# Minibinder replacements against bis(5'-nucleosyl)-tetraphosphatase

The target is bis(5'-nucleosyl)-tetraphosphatase [asymmetrical] from Phycisphaeraceae.

Target sequence: MDRDHSCGVIPVFIEPGEPRRYLLVQHNAGHWGFPKGHPERGESSLETAIRELHEETGLTSDRIISDHPFSERYVFRKGSGRVVDKSVTYFIGFMDTLDVAYQDDELQDAQWGDLEATLGRMSFEEGRKLLMEVHAFLDRDASR

Starting binder: MPLTLIERLMARTVERKRQQVRANNPELAALADRAVELKDRGVAAHEAAGGPSPEARRYFKQAFDAAREIRRRQRQ

Backbone model:
């Protein structure tokens, strides 16, 4: 069994009087999830998440909730038959803009959506469970 | 005041990208040199302000965006 670990940002956009919006990206394999990638040598999880957000979407943020990471973990089988134990550490990040400059050779698409639209677009149940935890966290700490 | 976490990450990304650029690609080499210059201006602006500032943020972001563009071209 191979272990694989990535880090990412859950991008959130908030306007007064509007539902929260979340950014999903469509990875080149076709599935929809949050932006993420592998650590480079010497990077912390937070540093990886910030760098990968920028590489994939062009976005940066000074308002990342660094003290409350979220995790997802799942097992999948590659076409080769190899089994992968995948884990991802995510941090919530509040964006100042909806403008995404994704690169066509890295991602197929990127889309903002409210909670319902985002849940419907996500490809995997594990990601939907993660988003529900994020939603509950944000509702509980709305004054943040 | 020392550089912030994000300023250090941006600077490190620029320096790593500069080191990866092949000597025989003058367009990428020029872009990498510009990214390093922008990063150095970001550091200078941070030092002049005694910490982070809008000017430092602008320079670091420009450097970070240049490093992103180098990565894009390397993948083509």
């Amino acid at each position: 069994m191979d272990r694989d670990h990535s880090c990412g940002v859950i991008p959130v956009f908030i306007e007064p009087g509007e539902p929260r919006r979340y950014l999903l990206v469509q990875h080149n394999a076709g599935h929809w999830g949050f932006p993420k990638g592998h650590p480079e040598r010497g990077e912390s999880s937070l540093e990886t998440a910030i760098r990968e957000l920028h590489e994939e979407t062009g976005l940066t943020s000074d308002r990342i909730i660094s003290d409350h990471p979220f995790s997802e973990r799942y097992v999948f089988r590659k076409g080769s038959g190899r089994v992968v134990d995948k884990s991802v550490t995510y941090f919530i990040g509040f964006m100042d803009t909806l403008d995404v400059a994704y690169q066509d050779d890295e991602l197929q698409d990127a889309q903002w959506g409210d909670l319902e639209a985002t849940l419907g677009r996500m490809s995997f149940e594990e990601g939907r469970k993660l988003l529900m935890e994020v939603h509950a966290f944000l509702d509980r700490d709305a004054s943040r | 005041m020392p550089l912030t976490l994000i300023e250090r990450l941006m600077a490190r990304t620029v320096e790593r990208k500069r080191q990866q650029v092949r000597a025989n690609n003058p367009e990428l080499a020029a872009l990498a040199d510009r990214a390093v210059e922008l990063k150095d201006r970001g550091v200078a602006a941070h030092e002049a302000a005694g910490g982070p500032s809008p000017e430092a943020r602008r320079y670091f972001k420009q450097a970070f965006d240049a490093a992103r563009e180098i990565r894009r071209r390397q993948r083509q």

Every structure and binding outcome here comes from computation, not from experiment.

## R12A

The R12A replacement is predicted to strengthen binding over the starting binder. In helix 1, R12 forms a salt bridge with the target's E47, which alanine only grazes. The binder's K61 and F64 also lose their packing against target T60, so the contacts do not explain the gain. This mutant becomes the template.

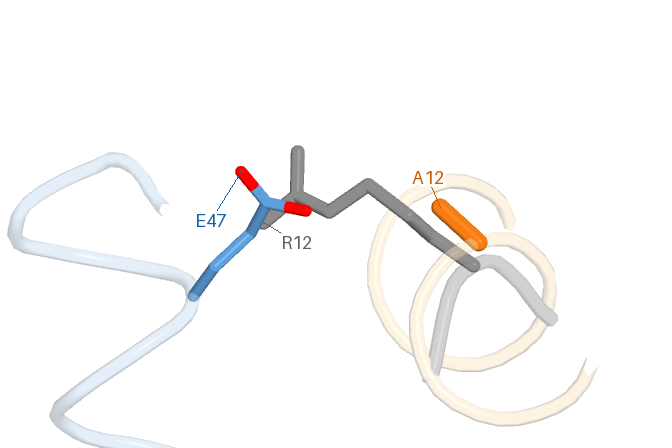
R12A beside target E47, with the old binder laid onto the new pose, the old side chain in gray, the new one in orange and target residues in blue. Here and below, any dashes link polar atoms that lie close in one sampled model; the text goes by what most predictions agree on, which may be fewer bonds.

## R57K + R68W

Together, these helix 3 replacements are predicted to weaken binding sharply. In the template, R57 pairs with target D62, while R68 hydrogen-bonds to the backbone of target H54, E55 and A101. The mutant cannot be placed reliably on the target, leaving no new contacts to compare, and is dropped.

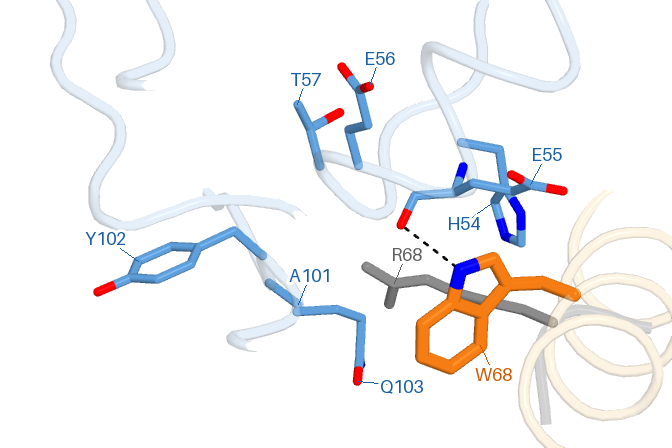
R68W with target H54, E55, A101 and Q103.

## E27H + R57K

This pair is predicted to boost binding and becomes the template. Binder position 27 lies in a loop and makes no lasting target contact as either residue. K57 retains the arginine's salt bridge to target D62 and adds one to D96. Lysine plausibly suits this acidic patch, though its effect is not separated from that of E27H.

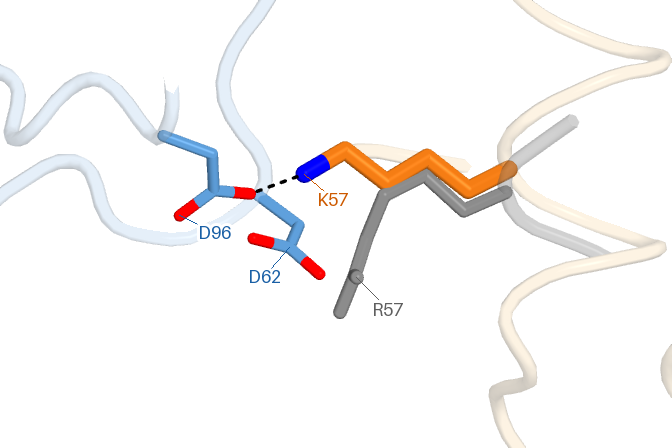
R57K with target D62 and D96.

## R68W

On its own, R68W is predicted to diminish binding severely, and the template stays. Again no reliable pose emerges. Arginine can donate hydrogen bonds to several backbone carbonyls at once, which a rigid indole probably cannot match. This replacement alone could account for the earlier result with R57K + R68W.

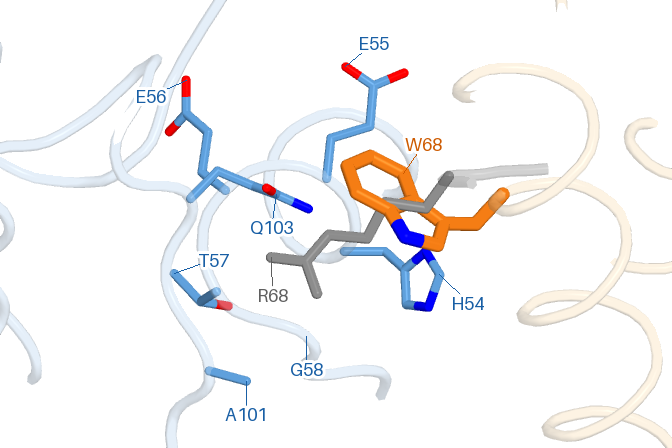
R68W with target H54 to G58, A101 and Q103.

## K61F + A67L

Binding is predicted to weaken with K61F + A67L, so neither is kept. In helix 3, K61 only skims the target, whereas phenylalanine rests against its T60 and S61. Position 67 makes no steady contact before or after. Elsewhere, binder I6 loses target I50 and binder R68 stops packing against E55, which may offset the ring's new contacts.

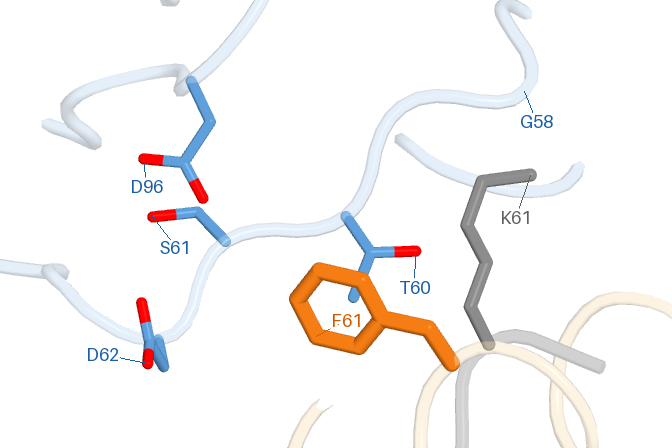
K61F with target G58, T60, S61 and D62.

## R16G + R72Q

A large drop in binding is predicted for this mutant, which is set aside. Glycine removes R16's salt bridge to target E47 and its hydrogen bond to the G42 backbone, and may also loosen helix 1. In helix 3, Q72 hydrogen-bonds to target Q103, which R72 hardly reaches, but this apparently does not compensate.

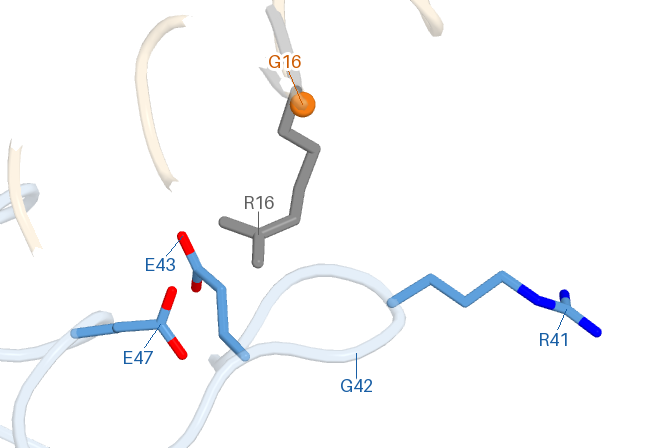
R16G with target R41, G42, E43 and E47.

## T13F

T13F is predicted to diminish binding and is not carried forward. Threonine and phenylalanine both lie against target R51 from helix 1. The larger ring finds no new partner, and the contacts offer no clear reason for the loss.

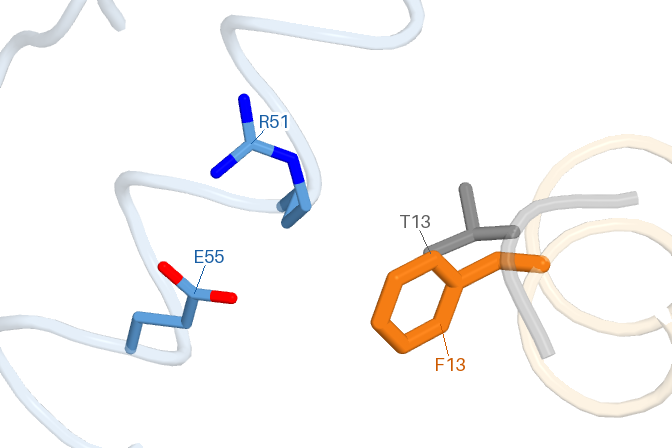
T13F with target R51 and E55.

## R16H + R68T

The pair is predicted to weaken binding, leaving the template in place. H16 only brushes target G42, E43 and E47, without the arginine's hydrogen bond or salt bridge. T68 hydrogen-bonds to target H54 and touches E55, but no longer reaches A101 or Q103. Both positions lose length and positive charge, and either could be responsible.

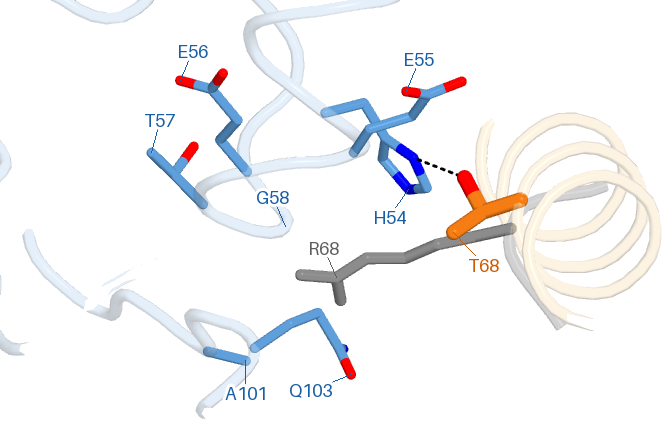
R68T with target H54, E55, A101 and Q103.

## R68Y + R75Y

These tyrosines are predicted to diminish binding and are discarded. Y68 preserves the packing against target H54, E55 and Q103 but not the backbone hydrogen bonds. Near the end of helix 3, Y75 gives up R75's salt bridges to target D105 and E106 and its hydrogen bond to Q103. Aromatic bulk seems a poor substitute for these polar contacts.

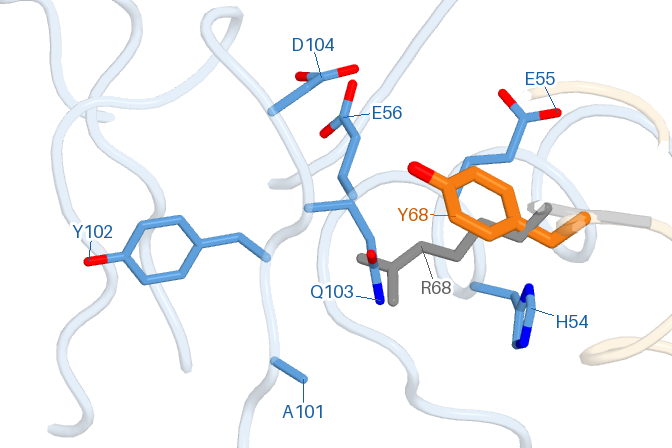
R68Y with target H54, E55, A101 and Q103.

## A12R + A67L

This combination is predicted to boost binding substantially and becomes the template. Restored R12 regains its salt bridge with target E47, while L67 still has no steady target contact. The binder's R16 now engages target E43, K17 pairs with E40, and K61 rests against T60.

Neither replacement can take the credit alone: removing R12 was favorable earlier, and A67L was part of an unfavorable mutant. Leucine may act within the binder, and the value of R12 may depend on its surroundings.

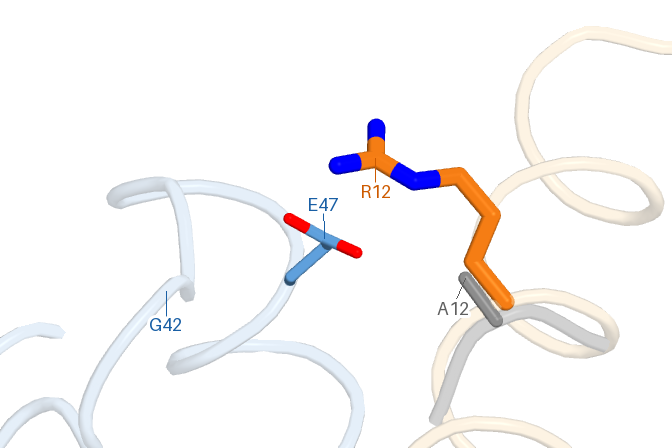
A12R with target G42 and E47.

## R71Y

R71Y is predicted to weaken binding greatly, and the template is retained. R71, in helix 3, forms salt bridges with target E55 and E106. The mutant docks differently, with tyrosine hydrogen-bonding to target H54 and lying against G58, A101 and Q103. The arginine's charge therefore appears to help hold the template's pose.

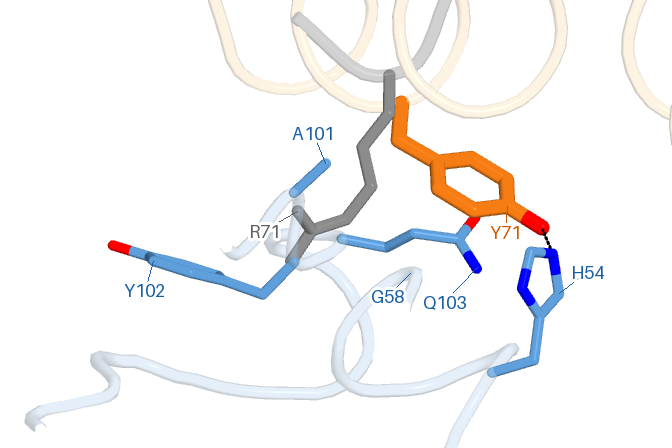
R71Y with target H54, G58, A101 and Q103, the old binder laid onto the new pose.

## I6A + R68W

Predicted binding falls steeply with I6A + R68W, and both are dropped. In helix 1, I6 nestles against target I50, D62 and I64, of which alanine keeps only D62. W68 touches target E55 and Q103 but lacks the backbone hydrogen bonds. Salt bridges from binder R16, K17 and R71 to E43, E40 and E106 also disappear. Since R68W was already damaging alone, the cost of I6A is unclear.

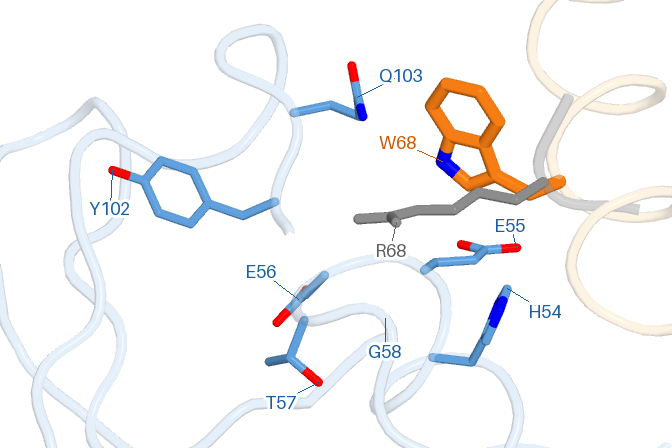
R68W with target H54 to G58, Y102 and Q103.

## Q20M

Q20M is predicted to leave binding essentially unchanged, so the template keeps glutamine. Q20, in helix 1, has only marginal contact with target E40, and methionine makes no lasting contact. The position seems peripheral to the interface.

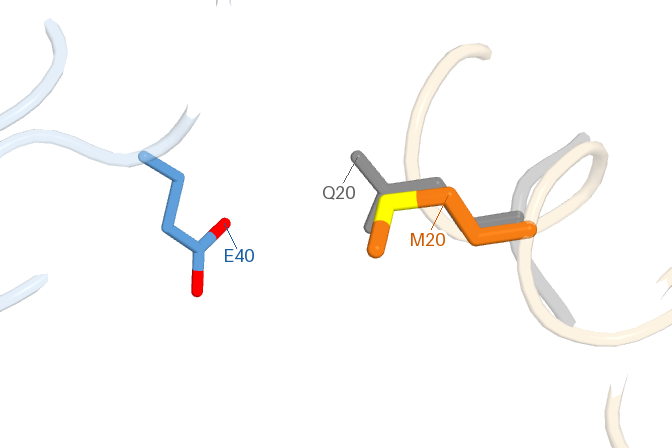
Q20M beside target E40.

## M10Y + R68G

This mutant is predicted to diminish binding and is not adopted. In helix 1, M10 touches target T60; tyrosine keeps that contact, reaches I50 and hydrogen-bonds to the S61 backbone. However, binder I6 and L9 lose their contact with I50, and G68 makes none of the arginine's contacts. Any benefit from the tyrosine could be hidden by the loss of R68.

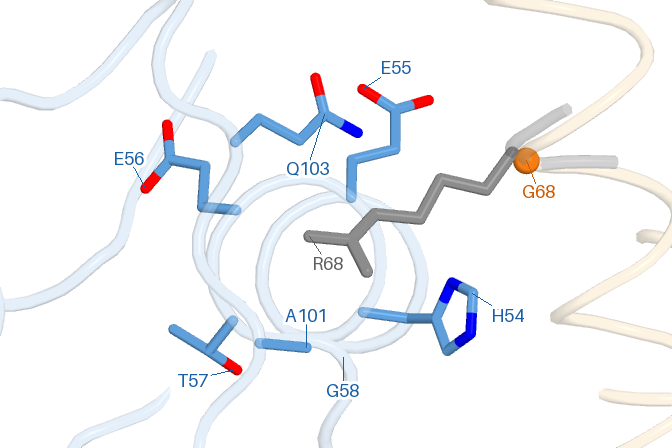
R68G with target H54, E55, A101 and Q103.

## L5F + R16Q

L5F + R16Q is predicted to weaken binding markedly, and the template stands. Early in helix 1, F5 settles against target L46 and S66, which leucine scarcely meets. Neutral Q16 loses the salt bridge to target E43, and the pairings of binder K17 with E40 and R71 with E106 go too. The extra packing probably cannot repay the lost charge interactions.

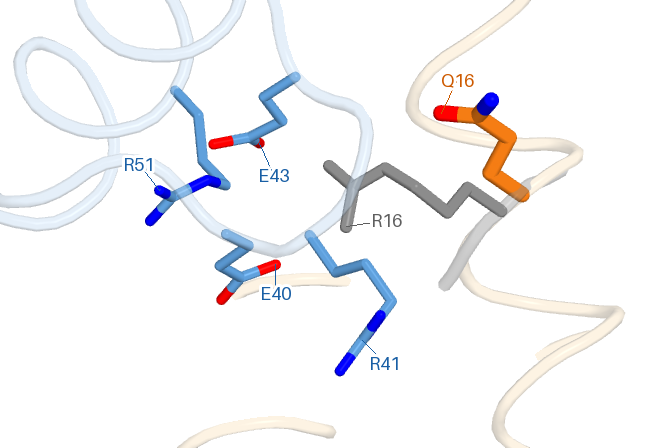
R16Q with target E40, R41, E43 and R51.

## M10A + K57Y

These replacements are predicted to diminish binding strongly and are not kept. A10 no longer reaches target T60. Y57 hydrogen-bonds to T60 but gives up the lysine's salt bridges with target D62 and D96. Both lost packing and lost charge may contribute.

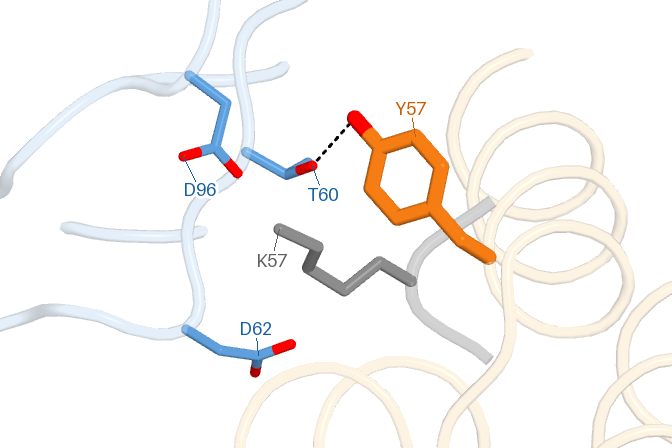
K57Y with target T60, D62 and D96.

## The final design

The best design is the template obtained with A12R + A67L. It differs from the start by E27H + R57K + A67L, with position 12 back to arginine. It is predicted to bind much more strongly than the starting binder, through a confidently modelled interface.

Final binder: MPLTLIERLMARTVERKRQQVRANNPHLAALADRAVELKDRGVAAHEAAGGPSPEAKRYFKQAFDALREIRRRQRQ

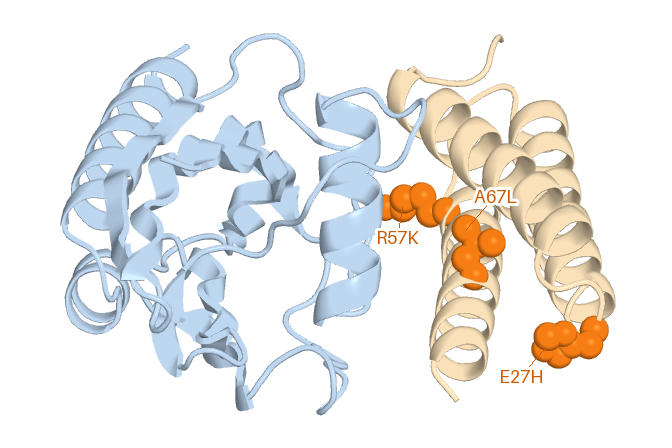
The whole final complex, with the target in pale blue, the binder in pale orange and side chains that differ from the start as orange spheres.

## What this target wants from a binder

The predictions favor long, positively charged side chains surrounding a small hydrophobic patch. On binder helix 3, arginine at 68 reaches the target backbone at E55 and A101, and every mutant replacing it fares worse. R71 pairs with target E55 and E106, R75 with D105 and E106, and K57 with D62 and D96. On helix 1, R16 and K17 meet target E43 and E40. R12 pairs with E47, though its value appears to depend on context.

The nonpolar binder residues I6, L9, M10 and F64 cover target L46, I50, H54, T60 and I64, while binder D65 hydrogen-bonds to H54 and K61 rests against T60. H27 and L67 belong to the favored design without steady target contacts, and their separate contributions are unknown.

The predictions argue against aromatic or short neutral residues in place of the basic ones at binder positions 16, 57, 68, 71 and 75. The evidence is clearest for R68W and R71Y, each tested alone. No mutant adding a ring at 5, 10, 13 or 61 improves predicted binding, although only T13F is tested by itself.